Q: The target is an Smr domain-containing protein from Actinomycetes, with this sequence: MTLTLDLHPLFRSDRDIDRAVREIIFRAAATKADRVEIISGKGSGKLRTRVLATLRQPHLKRLYRSFEADPSNQGRIVVHFG

The starting antibody Fv, numbered sequentially along each chain, is: VH: EVKLVESGGGLVQPGGSLRLACATSGFTFSYYEMSWVRQPPGKALEWLGFIRSEANGSTTEYSASVKGRFTISRDNSQSSLYLQMNTLRAEDSATYYCARHLYLSFSILDYWGQGTLVTVSA VL: DIVMTQSPSSLAVSAGEKVTMNCKSSQSLYYSDFGGNFLAWYQQKPGQSPKLLIYWADDRYSGVPDRFTGSGSGTDFALTISSVQAEDLAVYYCKQLLLPPTFGGGTKLEIK

Predicted starting complex, target first:
């Protein structure tokens, strides 16, 4: 199962972005999802940088196996759980 | 602007059924988890259940008090949420609210409708 | 299910006073893997639907005045209003955010 978090339509404060990313990772681990896709969209890369910083938090790193950052047209990060 | 509007409340006899609707606008409905919450007159709020987003299979979870009697569904093309209530009891008399989850959040409810009153009475 | 107990059930204060109301859960709401507490606060003014005030125990929702502060961790949480205003007349509910989510019984705030 893939869970998707599209930050593009939900652009909010850095704090809310951090919480949304942390929650989707916690939910994915708790429900044994295969992966999470986080879409930051086009822009200056600020959302993507915030997402990467959040994923590196020690609490979250224990919950997933790896991630790959793909600077595609929409800015996509894929997080793998299993 | 985000809007949620409940409808379908009314008077119903015990054992009866009622279908509530929640019409939404101002956001991409299919992306969001949605909850139903009720409040008996003069009493506390009670969470009833939620439905997951389209991307997450629109699966449902229910409180023990309504599981097996109530069914939550959604029509993403109509941006609408529904509550089918069967085998109604006097204890189900309440104002029923629909509420939107903060995007991909565990039951944080950031927008609420005005509510629709359900009265279960002989 | 996690039981949420709020205290006091009601209180009355004068405008400008500081108010603290409490919420206690039957089990810890802090999860180190998440790095936070699974708790929110809602305000319900007379005749209105509830509104979100605080989430993750201490994160103020957009548009909520800074006189509202959430605090606490684990099983013990508080909502503080630093200088109560007339429009703060409401019932305040805490809610735990795990599945199934459950509300406390509410604290009714009246302004003298």
């Amino acid at each position: 199962m893939t869970l998707t978090l599209d930050l593009h339509p939900l652009f909010r404060s850095d704090r809310d972005i951090d919480r949304a990313v942390r929650e989707i990772i916690f939910r994915a681990a708790a429900t044994k999802a295969d992966r999470v896709e986080i879409i930051s969209g086009k822009g200056s890369g600020k959302l993507r940088t915030r997402v990467l910083a959040t994923l590196r938090q020690p609490h979250l790193k224990r919950l997933y196996r790896s991630f790959e950052a793909d600077p595609s047209n929409q800015g996509r990060i894929v997080v793998h759980f299993g | 602007e985000v809007k949620l509007v409940e409808s379908g409340g009314g008077l119903v006899q015990p054992g009866g059924s009622l279908r509530l609707a929640c019409a939404t606008s101002g956001f991409t409905f299919s992306y969001y988890e949605m909850s139903w919450v009720r409040q008996p007159p003069g009493k506390a709020l009670e969470w009833l259940g939620f439905i997951r987003s389209e991307a997450n299979g629109s699966t449902t979870e229910y409180s023990a008090s309504v599981k097996g009697r109530f069914t939550i569904s959604r029509d993403n093309s109509q941006s609408s949420l529904y509550l089918q209530m069967n085998t109604l009891r006097a204890e189900d008399s309440a104002t029923y609210y629909c509420a939107r989850h903060l995007y991909l959040s565990f039951s944080i409810l950031d927008y609420w409708g005005q509510g629709t009153l359900v009265t279960v009475s002989a | 299910d996690i039981v949420m107990t709020q205290s006091p059930s009601s209180l009355a204060v004068s405008a400008g006073e500081k108010v603290t109301m409490n919420c206690k859960s039957s089990q810890s709401l802090y999860y180190s893997d998440f790095g936070g507490n699974f708790l929110a606060w809602y305000q319900q003014k007379p005749g209105q639907s509830p509104k979100l005030l605080i989430y993750w125990a201490d994160d103020r929702y957009s548009g909520v005045p800074d006189r509202f502060t959430g605090s606490g961790s684990g099983t013990d949480f508080a909502l503080t209003i630093s200088s109560v205003q007339a429009e703060d007349l409401a019932v305040y509910y805490c809610k735990q955010l795990l599945l199934p989510p459950t509300f406390g019984g509410g604290t009714k705030l009246e302004i003298k």

A: Every structure and binding outcome discussed here is a computational prediction, not a measurement.

Q: The first trial combines the heavy-chain (HC) replacements N56W and S105Y. What happens?

A: Predicted affinity falls sharply, so the starting design remains the current lead. HC Asn56 in CDR-H2 originally grazes target Thr2 and Leu3, while HC Ser105 in CDR-H3 hydrogen-bonds to target Glu23. The variant has no reliable pose. One or both aromatic rings may be too bulky.

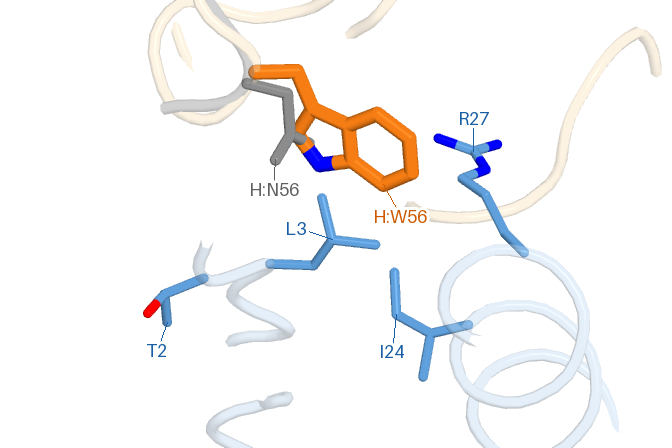
HC N56W is overlaid on the earlier pose, with the old side chain gray, the new one orange, and target Thr2, Leu3, Ile24 and Arg27 blue. Throughout, dashed lines are the polar contacts of just the one model drawn; the text goes by what most predictions agree on, which may be fewer bonds.

Q: What about HC A55Y with F34Y in the light chain (LC)?

A: The pair is predicted to be strongly deleterious and cannot be placed with confidence. HC Ala55 has no consistent contact, but LC Phe34 in CDR-L1 lies against Arg22, Glu23 and Phe26 on a target helix. Either the added hydroxyl or the larger HC residue could disturb the fit.

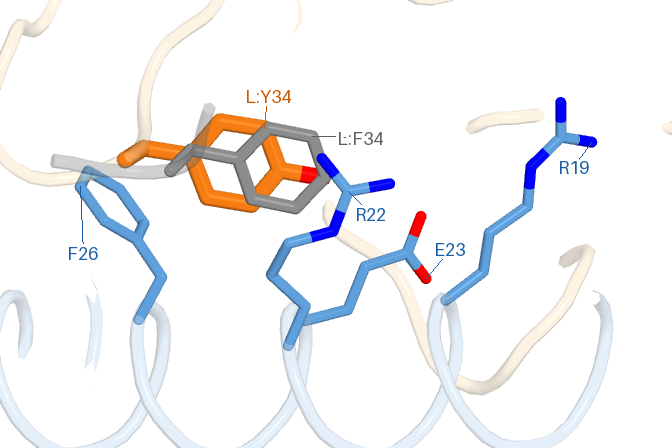
LC F34Y is shown with target Arg19, Arg22, Glu23 and Phe26.

Q: And HC Y32M with HC Y103F?

A: This variant underperforms badly in silico, with no dependable pose. HC Tyr32 in CDR-H1 has no steady contact, whereas HC Tyr103 in CDR-H3 hydrogen-bonds to the backbone of target Asp6 and rests against Asp6 and Leu10. Phenylalanine lacks the hydroxyl, a plausible cost, though the methionine may contribute.

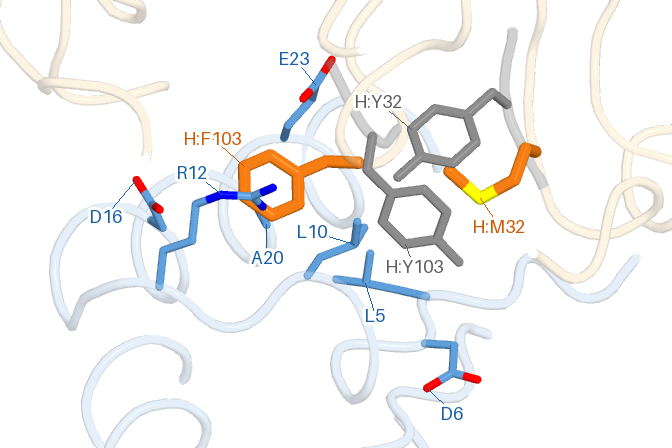
HC Y103F and Y32M appear with target Leu5, Asp6, Leu10 and Arg12.

Q: How do HC N56F and HC Y103E fare?

A: They are predicted to be very damaging, and the pose becomes uncertain. Glutamate removes the HC Tyr103 ring and could bring negative charge near target Asp6. Phenylalanine also replaces the small, polar HC Asn56, so neither replacement can be singled out.

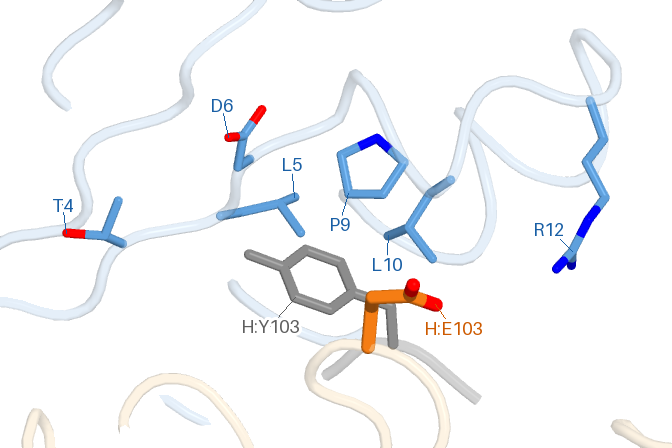
HC Y103E is drawn with target Leu5, Asp6, Pro9 and Leu10.

Q: What comes of HC E33N with LC S32A?

A: The combination is predicted to be beneficial and becomes the current lead. HC residue 33 in CDR-H1 gives up its salt bridge to target Arg27, and HC Ser105 loses its hydrogen bond to Glu23. LC Ser32 brushes target His59 and Arg62, while alanine brushes only His59. These losses do not explain the gain, but they suggest both bonds are dispensable.

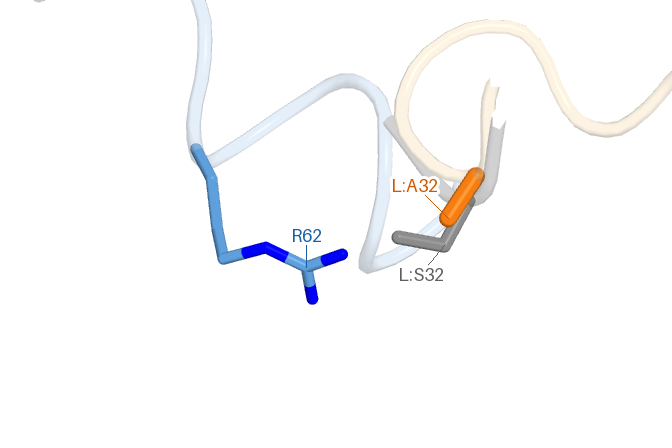
LC S32A is shown beside target Arg62.

Q: On that background, what do HC F106N and LC S62G do?

A: Predicted affinity drops steeply, and no trustworthy pose emerges. HC Phe106 in CDR-H3 lies against target Glu23, Ile24 and Arg27, with a backbone hydrogen bond to Glu23. Asparagine probably cannot replace that broad nonpolar surface. LC Ser62 only skims target Arg12, although glycine could loosen CDR-L2.

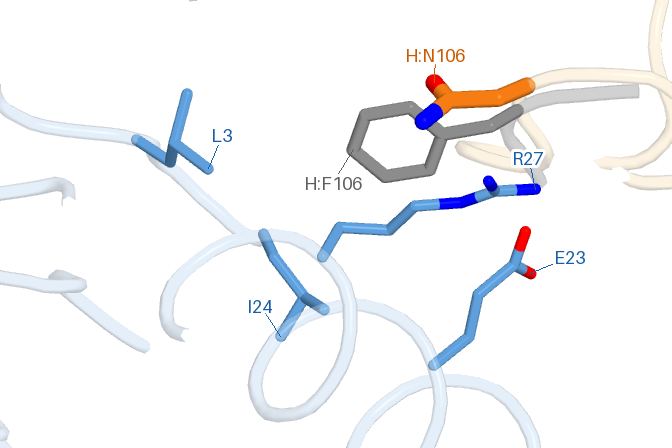
HC F106N appears with target Leu3, Glu23, Ile24 and Arg27.

Q: What about LC A32L with LC D59Q?

A: The pair underperforms the current lead in silico. Leucine, like alanine, only grazes target His59. LC Asp59 in CDR-L2 forms salt bridges with target Arg15 and Arg19, which neutral glutamine scarcely reaches, so the lost charge is a likely cost. LC Phe38 gains contact with target Arg27, but HC Leu104 and Phe106 lose packing against Ala20 and Glu23, respectively.

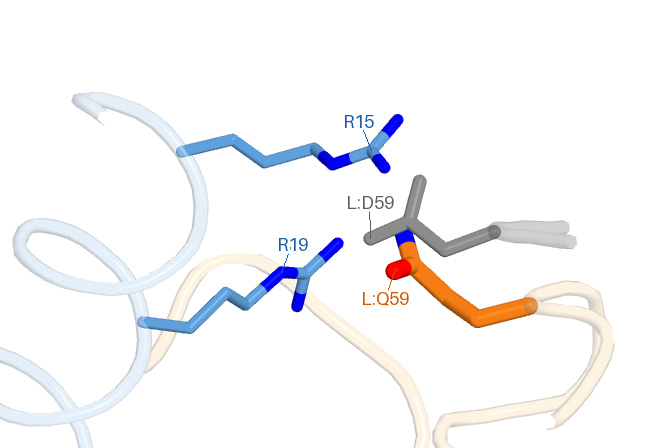
LC D59Q is drawn with target Arg15 and Arg19.

Q: And HC N56S with LC Y31L?

A: These are predicted to be highly deleterious, leaving no credible pose. In the current lead, HC Asn56 sits against Thr4 on a target strand and hydrogen-bonds to its backbone, while LC Tyr31 in CDR-L1 contacts target Phe26. Serine may be too short for that bond, and leucine gives up aromatic packing.

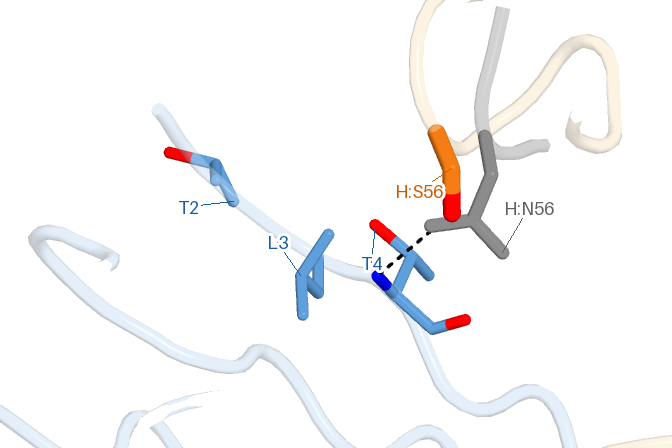
HC N56S is shown with target Thr2, Leu3 and Thr4.

Q: What happens with HC R52L and LC D33E?

A: Predicted affinity rises, making this the current lead. HC residue 52 in CDR-H2 has no steady contact before or after. LC residue 33 keeps target Leu63, leaves Phe26 and gains a backbone hydrogen bond to Arg22.

The surrounding CDR-L1 contacts shift too. LC Ala32 settles against target His59, LC Phe34 trades Phe26 for Arg19, and the LC Gly35 backbone bond moves from Arg22 to Arg19. This rearrangement may help, as may an indirect effect of the leucine.

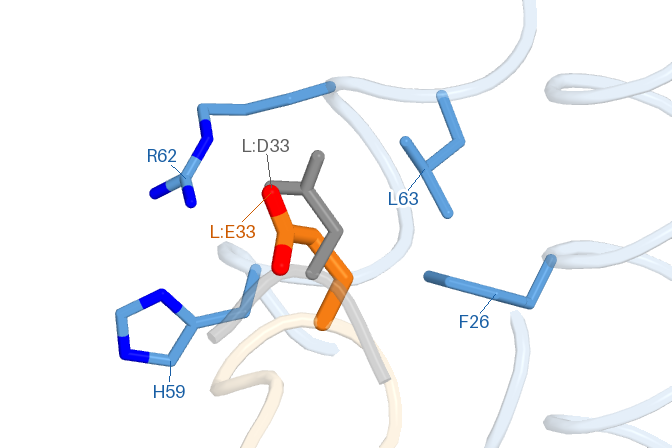
LC D33E appears with target Phe26, His59, Arg62 and Leu63.

Q: How about HC S105R with LC L97Y?

A: They are predicted to be severely damaging, and the pose is unresolved. HC Ser105 lightly touches target Glu23, and LC Leu97 in CDR-L3 makes a backbone hydrogen bond to target Arg27. Arginine might seem a good partner for Glu23, but either larger side chain could crowd this helix.

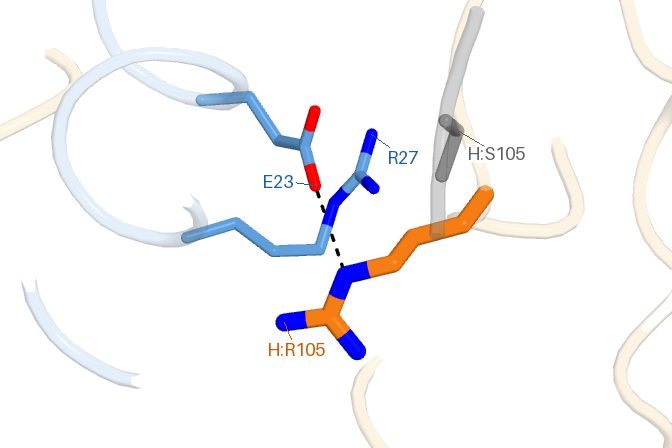
HC S105R is drawn with target Glu23 and Arg27.

Q: What do LC E33K and LC Y55N do?

A: Predicted affinity falls a long way. Lysine keeps target Leu63 but loses the bond to Arg22, and its charge may suit this arginine-rich surface poorly. The framework residue LC Tyr55 hydrogen-bonds to target Asp16, whereas the shorter asparagine merely grazes Arg19. Packing also shifts, with LC Phe34 returning from target Arg19 to Phe26 and HC Phe106 losing its packing against Glu23.

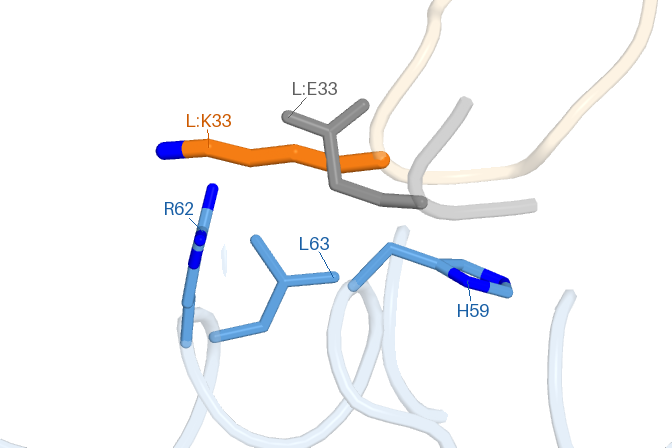
LC E33K is shown with target His59, Arg62 and Leu63.

Q: And LC F34E with LC D59S?

A: This variant underperforms by a wide margin in silico and has no reliable pose. It removes both the LC Phe34 ring, which covers target Arg19, Arg22 and Glu23, and the LC Asp59 charge that pairs with Arg15. Glutamate could attract the arginines, but it offers less packing surface and may repel Glu23.

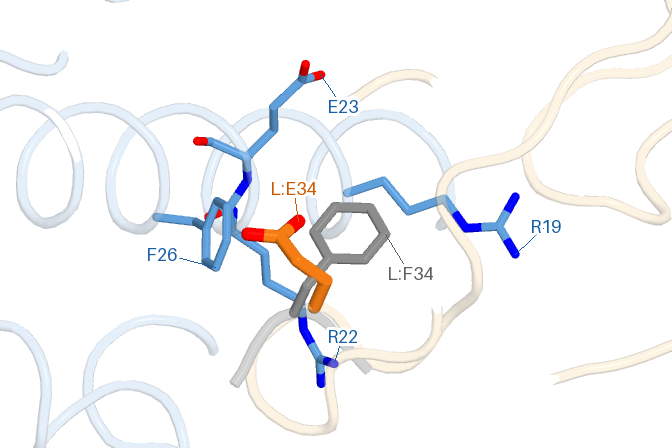
LC F34E appears with target Arg19, Arg22, Glu23 and Phe26.

Q: What follows from HC Y103D with HC S105F?

A: The pair is predicted to be strongly deleterious. HC residue 103 loses its bond to target Asp6 and its packing against Leu10, and the aspartate ends up near the like-charged Glu23. HC Phe105 reaches target Leu3, Ile24 and Arg27, while LC Ala32 loses its packing against His59. The new hydrophobic contacts apparently cannot offset the losses.

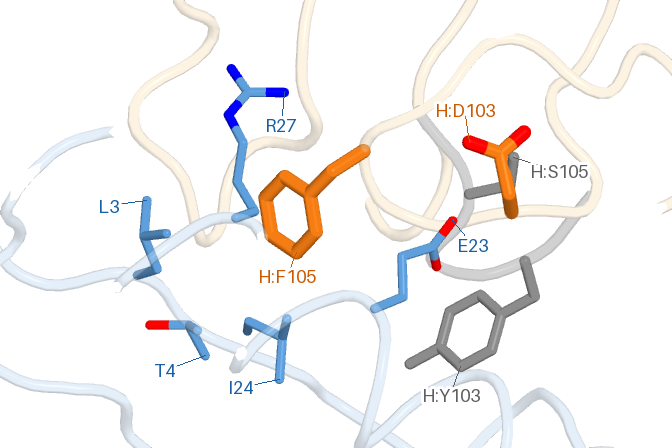
HC Y103D and S105F are shown with target Leu3, Thr4, Glu23, Ile24 and Arg27, with the old binder overlaid on the new pose.

Q: What about LC D59E with LC L97R?

A: Predicted affinity falls substantially. LC Glu59 keeps the salt bridge to target Arg15 and adds Arg19, while LC Arg97 pairs with Glu23 instead of bonding through its backbone to Arg27. Elsewhere, LC Gly35 loses its bond to Arg19 and LC Asp58 its salt bridge to Arg15. The contacts do not fully explain so large a fall, but new charge pairs evidently guarantee no gain.

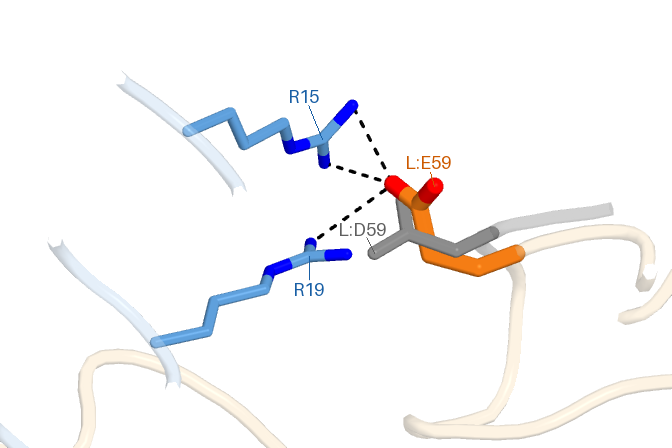
LC D59E is drawn with target Arg15 and Arg19.

Q: How do HC S53N and LC E33D fare?

A: This variant outperforms the current lead in silico and replaces it. HC residue 53 in CDR-H2 makes no steady contact either way. The restored LC Asp33 keeps target Leu63 without the bond to Arg22, and LC Ala32 and Gly35 lose their respective holds on His59 and Arg19.

Meanwhile, HC Tyr31 moves from target Pro9 to His8 and Leu10, and HC Tyr103 gains a hydrogen bond to the His8 backbone. A better fit against this target loop may explain the gain, though neither replacement is isolated.

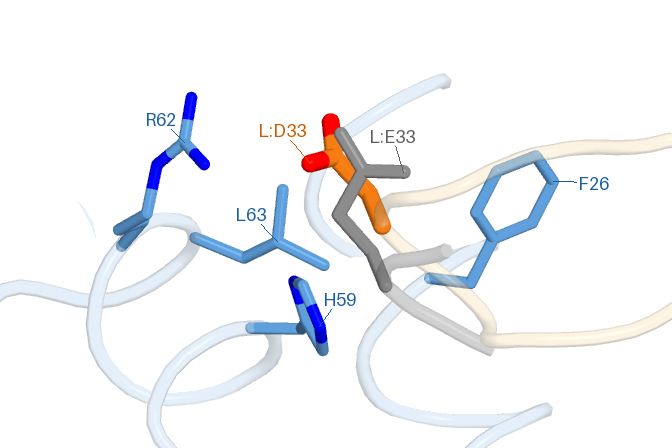
LC E33D appears with target Phe26, His59, Arg62 and Leu63.

Q: And LC D33G with LC D59S?

A: They are predicted to be deleterious. Glycine only skims target His59, Leu60 and Leu63, where aspartate packs against Leu63. Serine hydrogen-bonds to target Arg19 but gives up the salt bridges to Arg15 and Arg19. HC Ala55 gains contact with target Thr4, yet HC Tyr31 slips back to Pro9 and HC Tyr103 loses the His8 bond. Lost charge and lost packing may both matter.

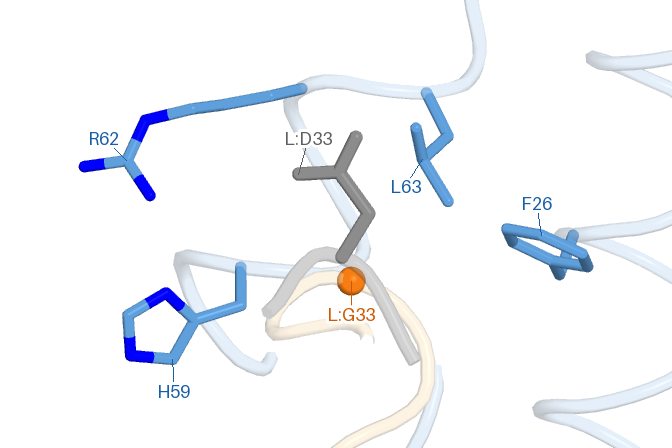
LC D33G is shown with target Phe26, His59, Arg62 and Leu63.

Q: Which design is best overall?

A: It carries HC E33N, R52L and S53N plus LC S32A, with LC Asp33 restored. It far outperforms the start in silico and has a confidently predicted interface, although none of these replacements supplies a firm contact itself.

Its sequence is: VH: EVKLVESGGGLVQPGGSLRLACATSGFTFSYYNMSWVRQPPGKALEWLGFILNEANGSTTEYSASVKGRFTISRDNSQSSLYLQMNTLRAEDSATYYCARHLYLSFSILDYWGQGTLVTVSA VL: DIVMTQSPSSLAVSAGEKVTMNCKSSQSLYYADFGGNFLAWYQQKPGQSPKLLIYWADDRYSGVPDRFTGSGSGTDFALTISSVQAEDLAVYYCKQLLLPPTFGGGTKLEIK

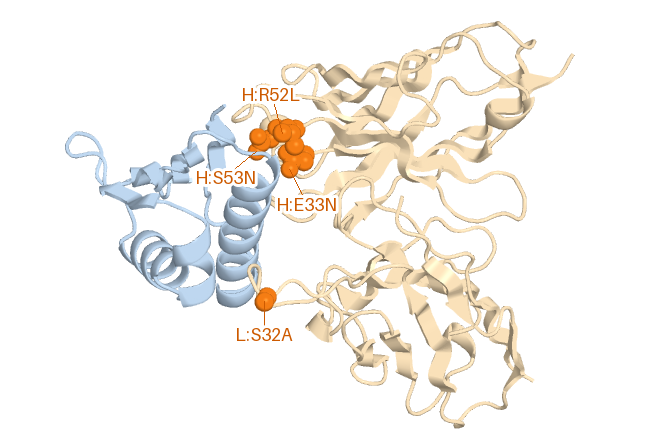
The final complex shows the target in pale blue, the binder in pale orange and the side chains that differ from the start as orange spheres.

Q: What does this target want from a binder?

A: The predictions favor aromatic side chains along the target helix spanning Arg19 to Arg27, supplied by HC Phe106 and LC Tyr31, Phe34, Phe38 and Trp56. On the neighboring strand and loop, they favor HC Tyr103 for packing and hydrogen bonds to the Asp6 and His8 backbones, supported by hydrophobic contacts from HC Tyr31 and Leu104. HC Asn56 supplies an amide suited to the Thr4 backbone.

They also favor LC Asp59 facing target Arg15 and Arg19, LC Tyr55 bonding to Asp16, and an acidic LC residue 33 beside Leu63.

The patterns to avoid are bulk at HC 105 or LC 97, aromatics at HC 56, loss of the interface tyrosines and phenylalanines, and a neutral residue at LC 59. Each warning rests on paired replacements, so individual effects remain uncertain. Every predicted gain includes an HC replacement that ends up with no steady target contact, which suggests refining the surrounding positions while preserving the main anchors.